# Substitutions in a minibinder against a Castellaniella phage tail assembly chaperone

Target, phage tail assembly chaperone from Castellaniella: MAIKLEPNPTFRATVTIQPPGDGKPFDIDCEFRHKTTEQRDEFAKSTKNDLDAVREILVGWKDDAVPYSDDVLATLIGNYPSAAVAFVGTYLRELMGARRGN

Starting binder: GEEEKELPEEEKEARAFFFFRIIYQTALDIYDEYRSSDGGEKEEFKSMLLQMIDYLLDLIIEDIEENGGKISEKTEEIRKEAKKLKELVQ

Computed backbone of the complex, before any changes:
Amino acid sequence: MAIKLEPNPTFRATVTIQPPGDGKPFDIDCEFRHKTTEQRDEFAKSTKNDLDAVREILVGWKDDAVPYSDDVLATLIGNYPSAAVAFVGTYLRELMGARRGN
Amino acid sequence: GEEEKELPEEEKEARAFFFFRIIYQTALDIYDEYRSSDGGEKEEFKSMLLQMIDYLLDLIIEDIEENGGKISEKTEEIRKEAKKLKELVQ
Repeated sequence: MAIKLEPNPTFRATVTIQPPGDGKPFDIDCEFRHKTTEQRDEFAKSTKNDLDAVREILVGWKDDAVPYSDDVLATLIGNYPSAAVAFVGTYLRELMGARRGN
Repeated sequence: GEEEKELPEEEKEARAFFFFRIIYQTALDIYDEYRSSDGGEKEEFKSMLLQMIDYLLDLIIEDIEENGGKISEKTEEIRKEAKKLKELVQ
């Protein structure tokens, strides 16, 4: 393929969910929707709540035991207050190119 | 009716503050990683942190401009905290 003037519509990233209190963190192998800078600004202005924010950027994830669905996502976000920050934060970090330490 | 393009002002403020809060929390998480790292990783976290803070501050400026120069007390607090965080890292 030649130089891509448009990025792939999605990209993969691992999201780490930190349960509250004494819970062991766990990873989710996610697929995110690519957004241009203009699309990202519109996303920021249109966001209504945690679930809507994550739905705007998350295509799905790979997990044999817990397949992705809108209902499962809603349950996850409801059970883990930090989940939306984890999804959105990982997404923003990937767009900015920062690498998490080891 | 009122289903034009505008939401009630209270709802617009809640939406804007909600996203600013998420970005600020992400910046705080990166700051913790920055403090806990050394060498090249520390420089990478610093760069990402400054970019995240600048992104947040730019979005707040746009929100102020779209709302006739008004800024909510909650958003002003985040703006001040983000600026303090930027100074701590530089």

All structures and outcomes below were computational predictions, with no experimental check.

## Charged edges and the surroundings of target R93

The first candidate combined I30A, E44V and E62K. Binder I30 had rested against target R93, E44 had no stable partner, and E62 had paired with target K45 while lying near the like-charged D41. The candidate looked like a step backward in predicted binding. K62 formed a salt bridge with target D41, but A30 no longer reached R93, and binder E33 lost its bridge to that arginine. The new ion pair may not have repaid these losses.

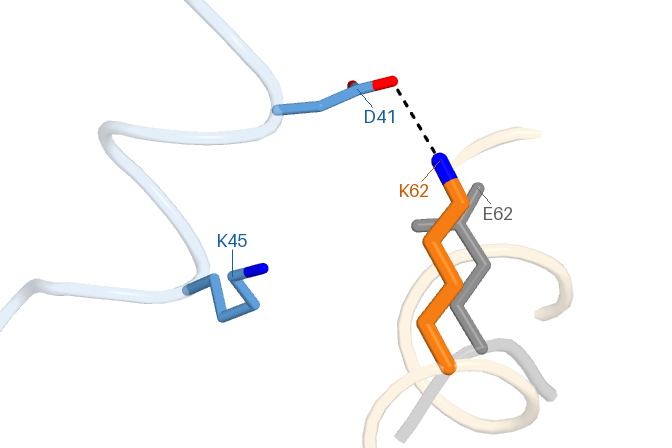
E62K beside target D41 and K45, with the old side chain gray, the new one orange and target residues blue. Here and below, any dashes link polar atoms that lie close in one sampled model; the discussion ignores those that don't recur across predictions.

The next candidate carried E33Y, M52F and Y55T. In the incumbent, still the starting design, E33 bridged to target R93, M52 lay against target L92, R93 and M96, and Y55 against target R40 and M96. The predicted advantage went to the incumbent by a wide margin. The variant could not be placed reliably, leaving no contacts to interpret, though removing both a salt bridge and the ring at 55 was a plausible cause.

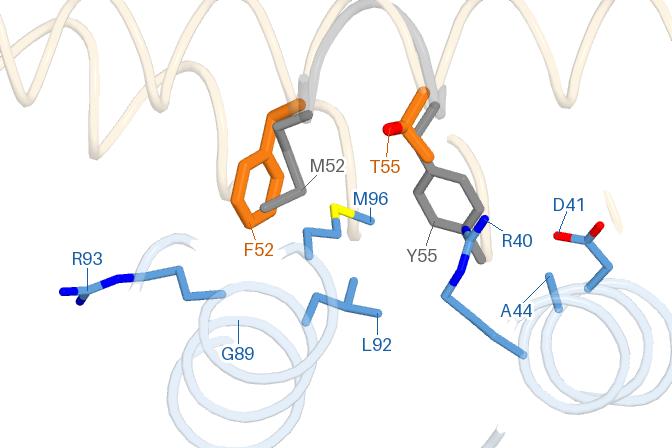
Y55T and M52F near target R40, L92, R93 and M96.

I30M, E33Y and E41F changed two binder residues touching target R93 and one, E41, with no lasting contact. For predicted binding, the combination was very harmful. Again no dependable binding mode emerged. E33Y was shared with the preceding candidate, which cast suspicion on it without isolating it.

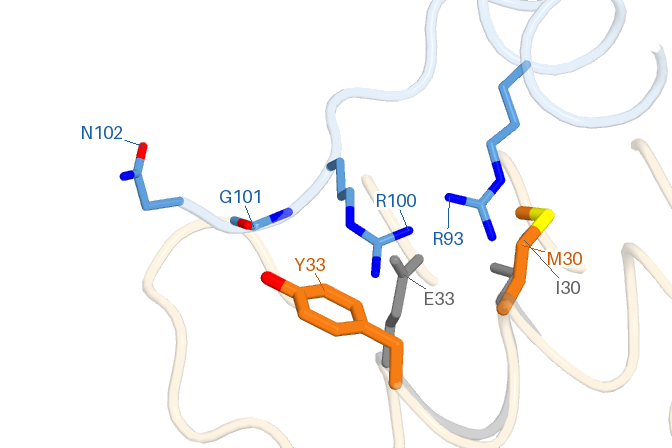
E33Y and I30M near target R93 and R100, with the variant laid onto the earlier design's pose.

F18M, E33Q and E44D followed. Binder F18 had covered target T47, N49, D50 and A53, E33 held target R93, and E44 was unpaired. Introduced together, they produced no net change in computed binding, and the incumbent stayed. M18 touched only target N49, Q33 hydrogen-bonded to R93, and D44 bridged to target R100. The polar contacts may have offset the reduced packing.

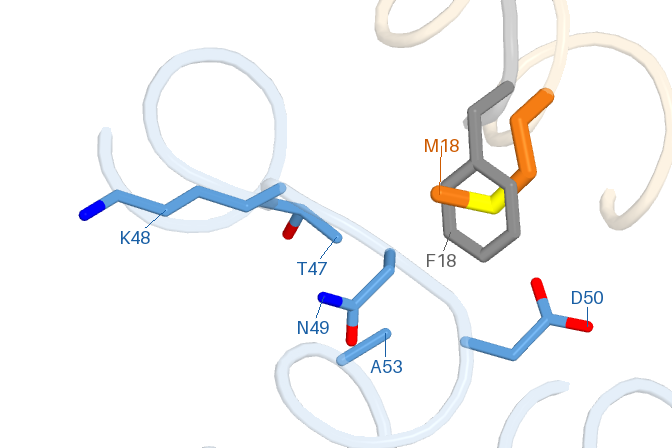
F18M beside target T47, N49, D50 and A53.

## Around target L92, R93 and M96

M48E and M52F replaced two methionines in the binder's second helix. Both had contacted target R93 and M96, and M52 also touched L92. Predicted binding moved upward, and this candidate became the incumbent. E48 formed a salt bridge with target R93 and touched A98, F52 kept the methionine's partners, and binder Y55 gained a hydrogen bond to target R40. A carboxylate beside the arginine and a rigid ring on the nonpolar patch probably suited the site, though their contributions could not be separated.

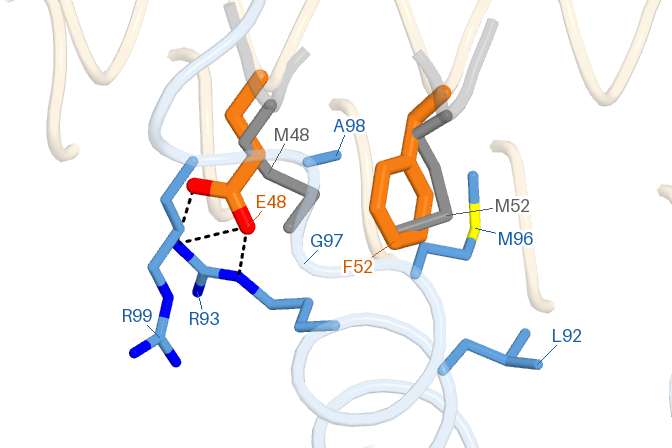
M48E and M52F against target L92, R93, M96 and A98.

F19L, Q25F and T26Y altered the first helix, where F19 touched target F43, A44 and L92, Q25 touched V85, and T26 touched G89 and R93. The result looked like a setback for modelled binding. L19 lost target L92, F25 stayed on V85, and Y26 reached V85 and hydrogen-bonded to R93. Despite some added packing elsewhere, binder I30 and E33 both lost R93, suggesting that the bulky tyrosine disturbed the arrangement around it.

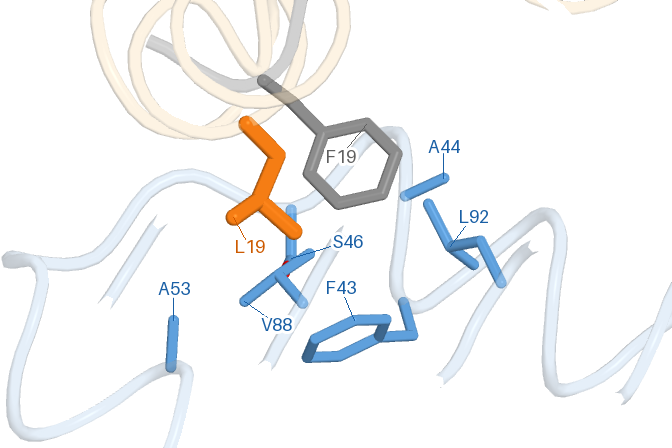
F19L near target F43, A44 and L92.

Q25R, E48I and Y55R came next. Binder Q25 had touched target V85, E48 had bridged to R93, and Y55 had lain over R40 and M96 with hydrogen bonds to R40 and D41. The prediction strongly favored the incumbent. The variant's placement was too uncertain to read. It had lost an acid and gained two arginines opposite a surface already bearing arginines, so repulsion may have contributed.

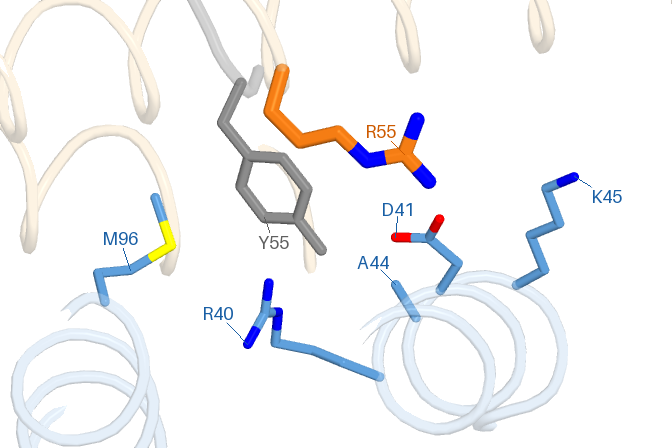
Y55R near target R40, D41 and M96.

Another candidate combined E44D, Q51W and Y55V. Binder E44 had only grazed target R99, and Q51 had grazed M96 and A98, while Y55 engaged R40, D41 and M96. These substitutions were severely detrimental to predicted binding. W51 settled against target M96, but D44 and V55 made no persistent contact. Valine was probably too short to span the surface that tyrosine had covered.

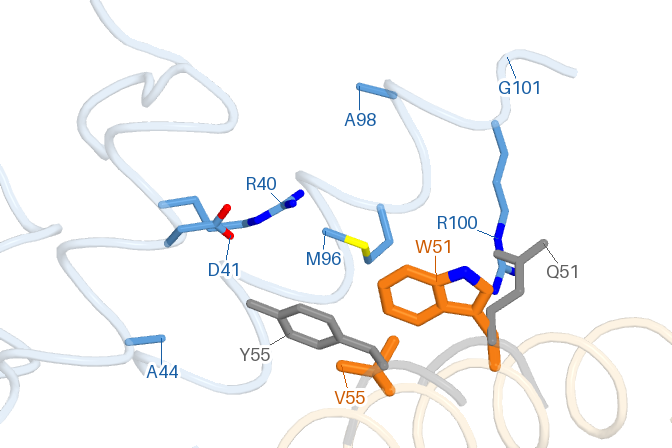
Q51W and Y55V near target R40, D41, M96 and A98.

E33W and Q51M replaced the binder's bridge to target R93 and its light contact with M96 and A98. The pair produced a loss in computed binding. W33 lay against R93 and M51 against M96. Nonpolar contact apparently made a poor replacement for a polar partner to the arginine.

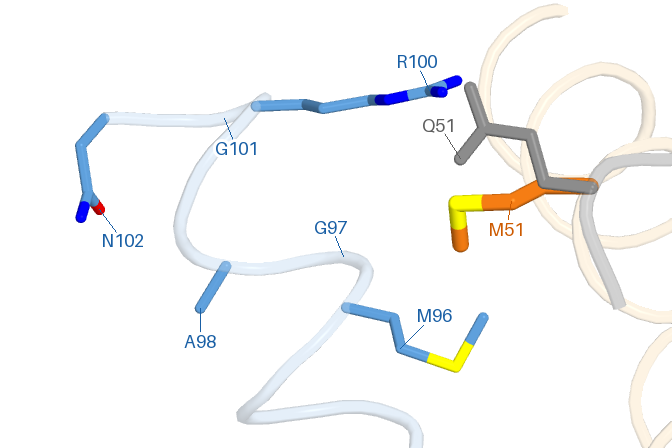
Q51M near target M96 and A98.

In the candidate with S47L, F52L and L59E, the original S47 had no regular partner, F52 covered target L92, R93 and M96, and L59 brushed target A44. Predicted binding went down. L47 only skimmed target R100, E59 made no stable contact, and L52 kept M96 alone. Binder D63 gained a bridge to target K45, which presumably did not compensate for thinner central packing.

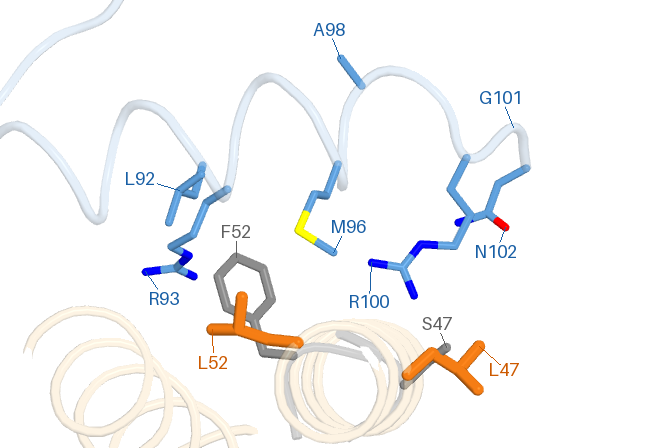
F52L and S47L near target L92, R93, M96 and R100.

F52L was then paired with E33R, changing both the ring over target L92, R93 and M96 and an acid bound to R93. This looked like a large step backward in the prediction. L52 again retained only M96, and R33 had no lasting contact. Reversing the charge beside R93 probably compounded the loss of packing.

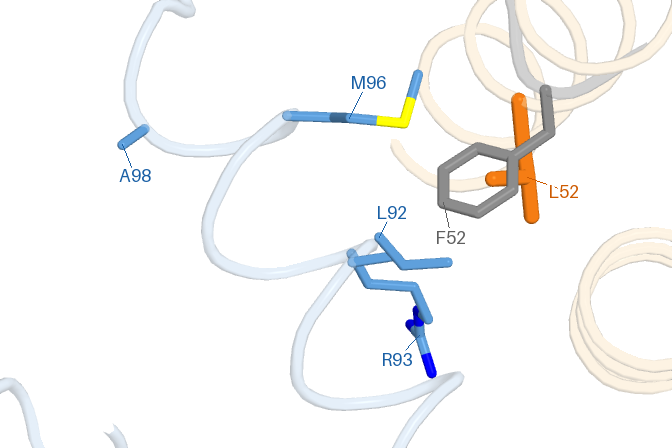
F52L near target L92, R93 and M96.

E33Q, Q51H and F52Y revisited the bridge to target R93, the light contact with M96 and A98, and the central ring. The incumbent held a large predicted advantage. Q33 hydrogen-bonded to R93 and H51 touched M96, but Y52 lost L92 and R93, and binder T26 lost target G89. Because E33Q had appeared in a neutral candidate, suspicion fell more on the other two substitutions. A hydroxyl at 52 may have fitted the nonpolar patch poorly.

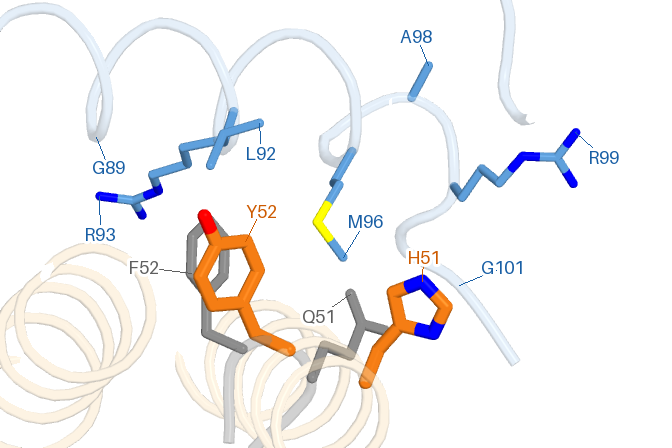
F52Y and Q51H near target G89, L92, R93 and M96.

## The surfaces around target A44 and V85

A16K, F19M and F45Y were introduced together. Binder A16 had no consistent contact, F19 touched target F43, A44 and L92, and F45 grazed target R93. For predicted binding the set was beneficial, and it was carried forward. K16 remained unpaired, Y45 still grazed R93, and M19 kept F43 and A44. Binder L59 gained target K45, while F18 lost target A53. The contacts did not clearly explain the gain, particularly as leucine at 19 had kept the same partners in a less favorable candidate.

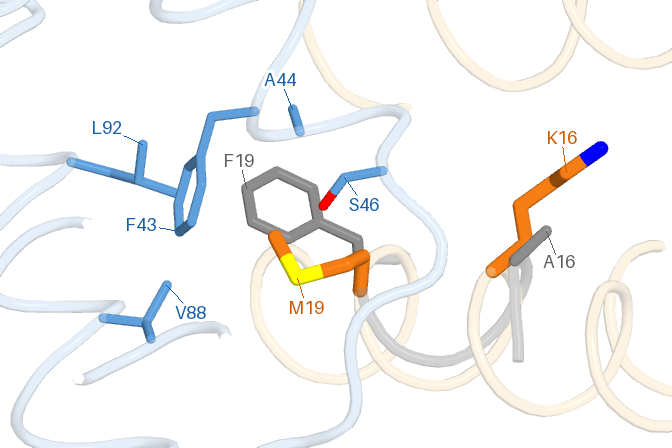
F19M and A16K near target F43, A44 and V88.

T26V and Y55F each removed a hydroxyl. Binder T26 had touched target G89 and R93, while Y55 had covered R40, A44 and M96 and hydrogen-bonded to R40 and D41. The pair left modelled binding essentially unchanged and was not retained. Both new residues kept their packing, although F55 could not make the hydrogen bonds. Binder M19 and L59 gained target V88 and A44, respectively, and Q51 lost a hydrogen bond to the target M96 backbone. The ring at 55 seemed to matter more than its hydroxyl.

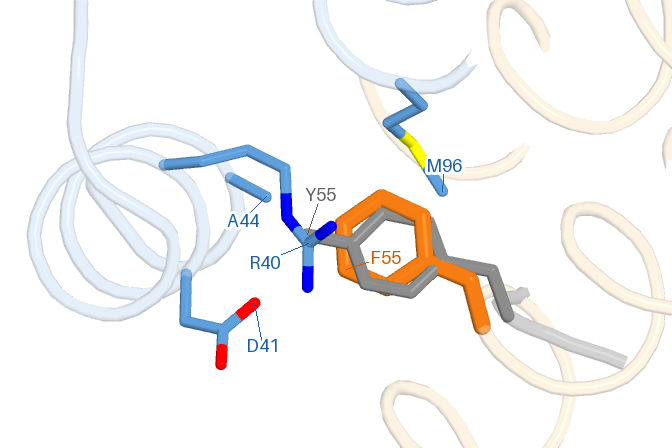
Y55F against target R40, D41, A44 and M96.

L7F and I22G changed a binder loop residue without stable target contact and a helix residue seated on target V85 and V88. The predicted direction was downward. F7 found no partner, and G22 only brushed target V85 and G89. Glycine probably gave up packing and may also have destabilized the helix.

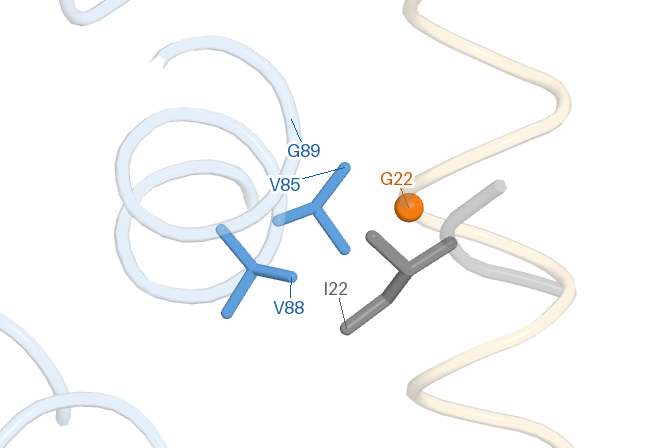
I22G opposite target V85, V88 and G89.

The following candidate carried I23V, E48D and L59P. Binder I23 had lightly touched target A44 and L92, E48 had bridged to R93, and L59 had lain against K45. The variant appeared to be a weaker binder in the prediction. D48 lost the bridge, instead touching target A98 and hydrogen-bonding to the R99 backbone, while V23 and P59 made only marginal contacts. Binder L56 gained packing, but Q51 lost target M96 and Y55 stopped packing against R40. Aspartate may have been too short, and proline may have distorted the second helix.

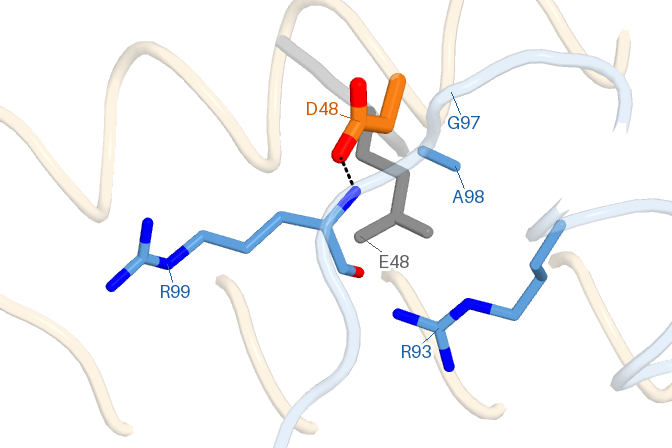
E48D near target R93, A98 and R99.

R21K, I22A and G40E were examined next. Of the old residues, only I22 had a steady contact, with target V85 and V88. The predicted advantage went to the variant, which became the incumbent. A22 kept both valines, and K21 and E40 had no stable partners. Binder F18 gained target A84 and V85, and K16 gained T47, though Q51 lost its backbone hydrogen bond. Alanine may have let the helix settle closer while preserving a methyl group and helix propensity that glycine lacked, but its effect was not isolated.

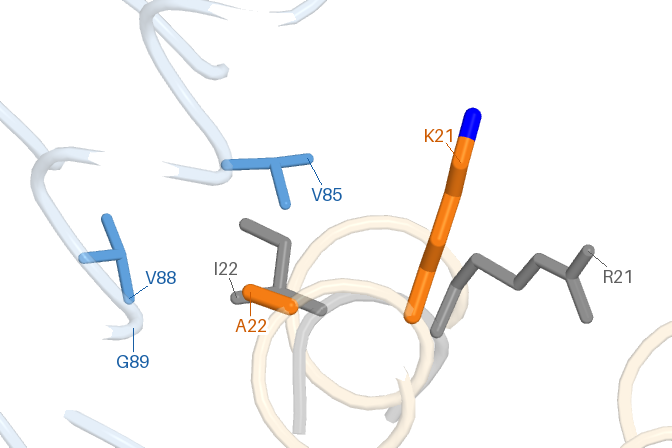
I22A and R21K near target V85, V88 and G89.

R15K and F18M changed neighbors on the first helix. R15 had lain along target T47, K48 and N49 and hydrogen-bonded to the T47 backbone, while F18 had touched D50, A84, V85 and V88. The pair was unfavorable for computed binding. K15 lost the hydrogen bond and N49, and M18 kept only D50. Since F18M had been tolerated in another combination, losing the arginine's hold on the loop was the likelier cause.

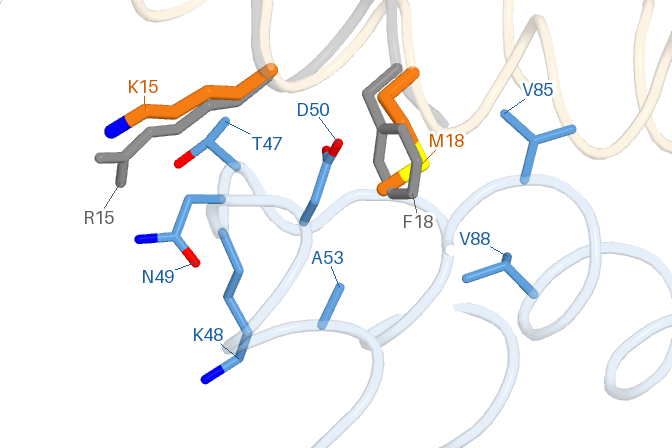
F18M and R15K near target T47, K48, N49, D50 and V85.

F18M was also combined with Y55F and E62D. Binder F18 had the same partners as before, Y55 engaged target R40, D41, A44 and M96, and E62 bridged to K45. The combination produced no net change in predicted binding, and the incumbent stayed. M18 touched D50 and V85, F55 kept R40, A44 and M96 without the hydrogen bonds, and D62 preserved the bridge. Each replacement apparently retained enough of its predecessor's role.

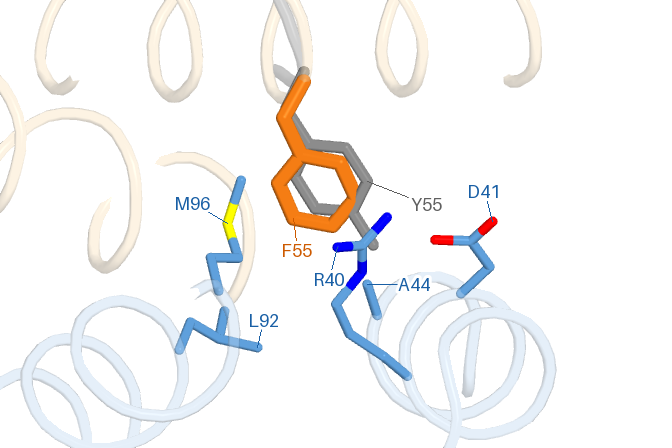
Y55F near target R40, D41, A44 and M96.

## The interface as a whole

The best design carried A16K, F19M, R21K, I22A, G40E, F45Y, M48E and M52F. It was predicted to bind far better than the starting design, with a confidently modelled interface.

Final binder: GEEEKELPEEEKEARKFFMFKAIYQTALDIYDEYRSSDGEEKEEYKSELLQFIDYLLDLIIEDIEENGGKISEKTEEIRKEAKKLKELVQ

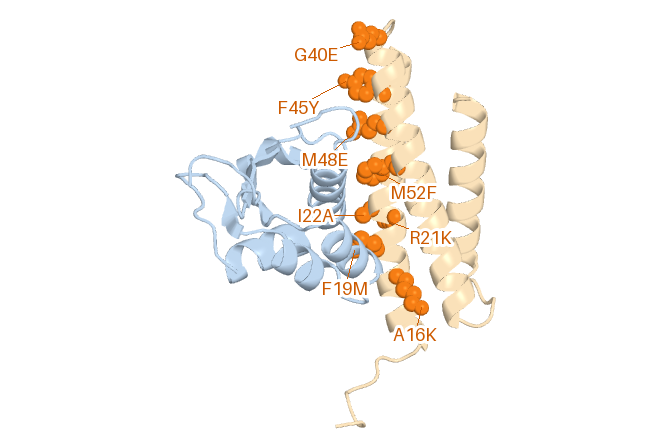
The final complex, with the target pale blue, the binder pale orange and side chains that differ from the start shown as orange spheres.

Although substitutions were always assessed in groups, the predictions favored an aromatic center on the binder's second helix: phenylalanine at 52 over target L92, R93 and M96, and tyrosine or phenylalanine at 55 over target R40, A44 and M96. Around it, they favored glutamates at binder 33 and 48 for target R93, with E48 also reaching R99 in the final model, and an acid at 62 for target K45.

On the first helix, they favored arginine at 15 along the target T47 loop, methionine at 19 against target F43, A44 and V88, and alanine at 22 facing target V85 and V88. Binder 18 accepted phenylalanine or methionine, and 26 accepted threonine or valine.

Predicted binding fell in candidates with a nonaromatic residue at binder 55, leucine or tyrosine in place of F52, an aromatic residue or arginine at 33, isoleucine or aspartate at 48, or lysine at 62. The same held for glycine at 22 and proline at 59, both within contacting helices. Overall, the predictions favored intact helices with well-fitted nonpolar side chains at the center and acids facing the target's basic residues.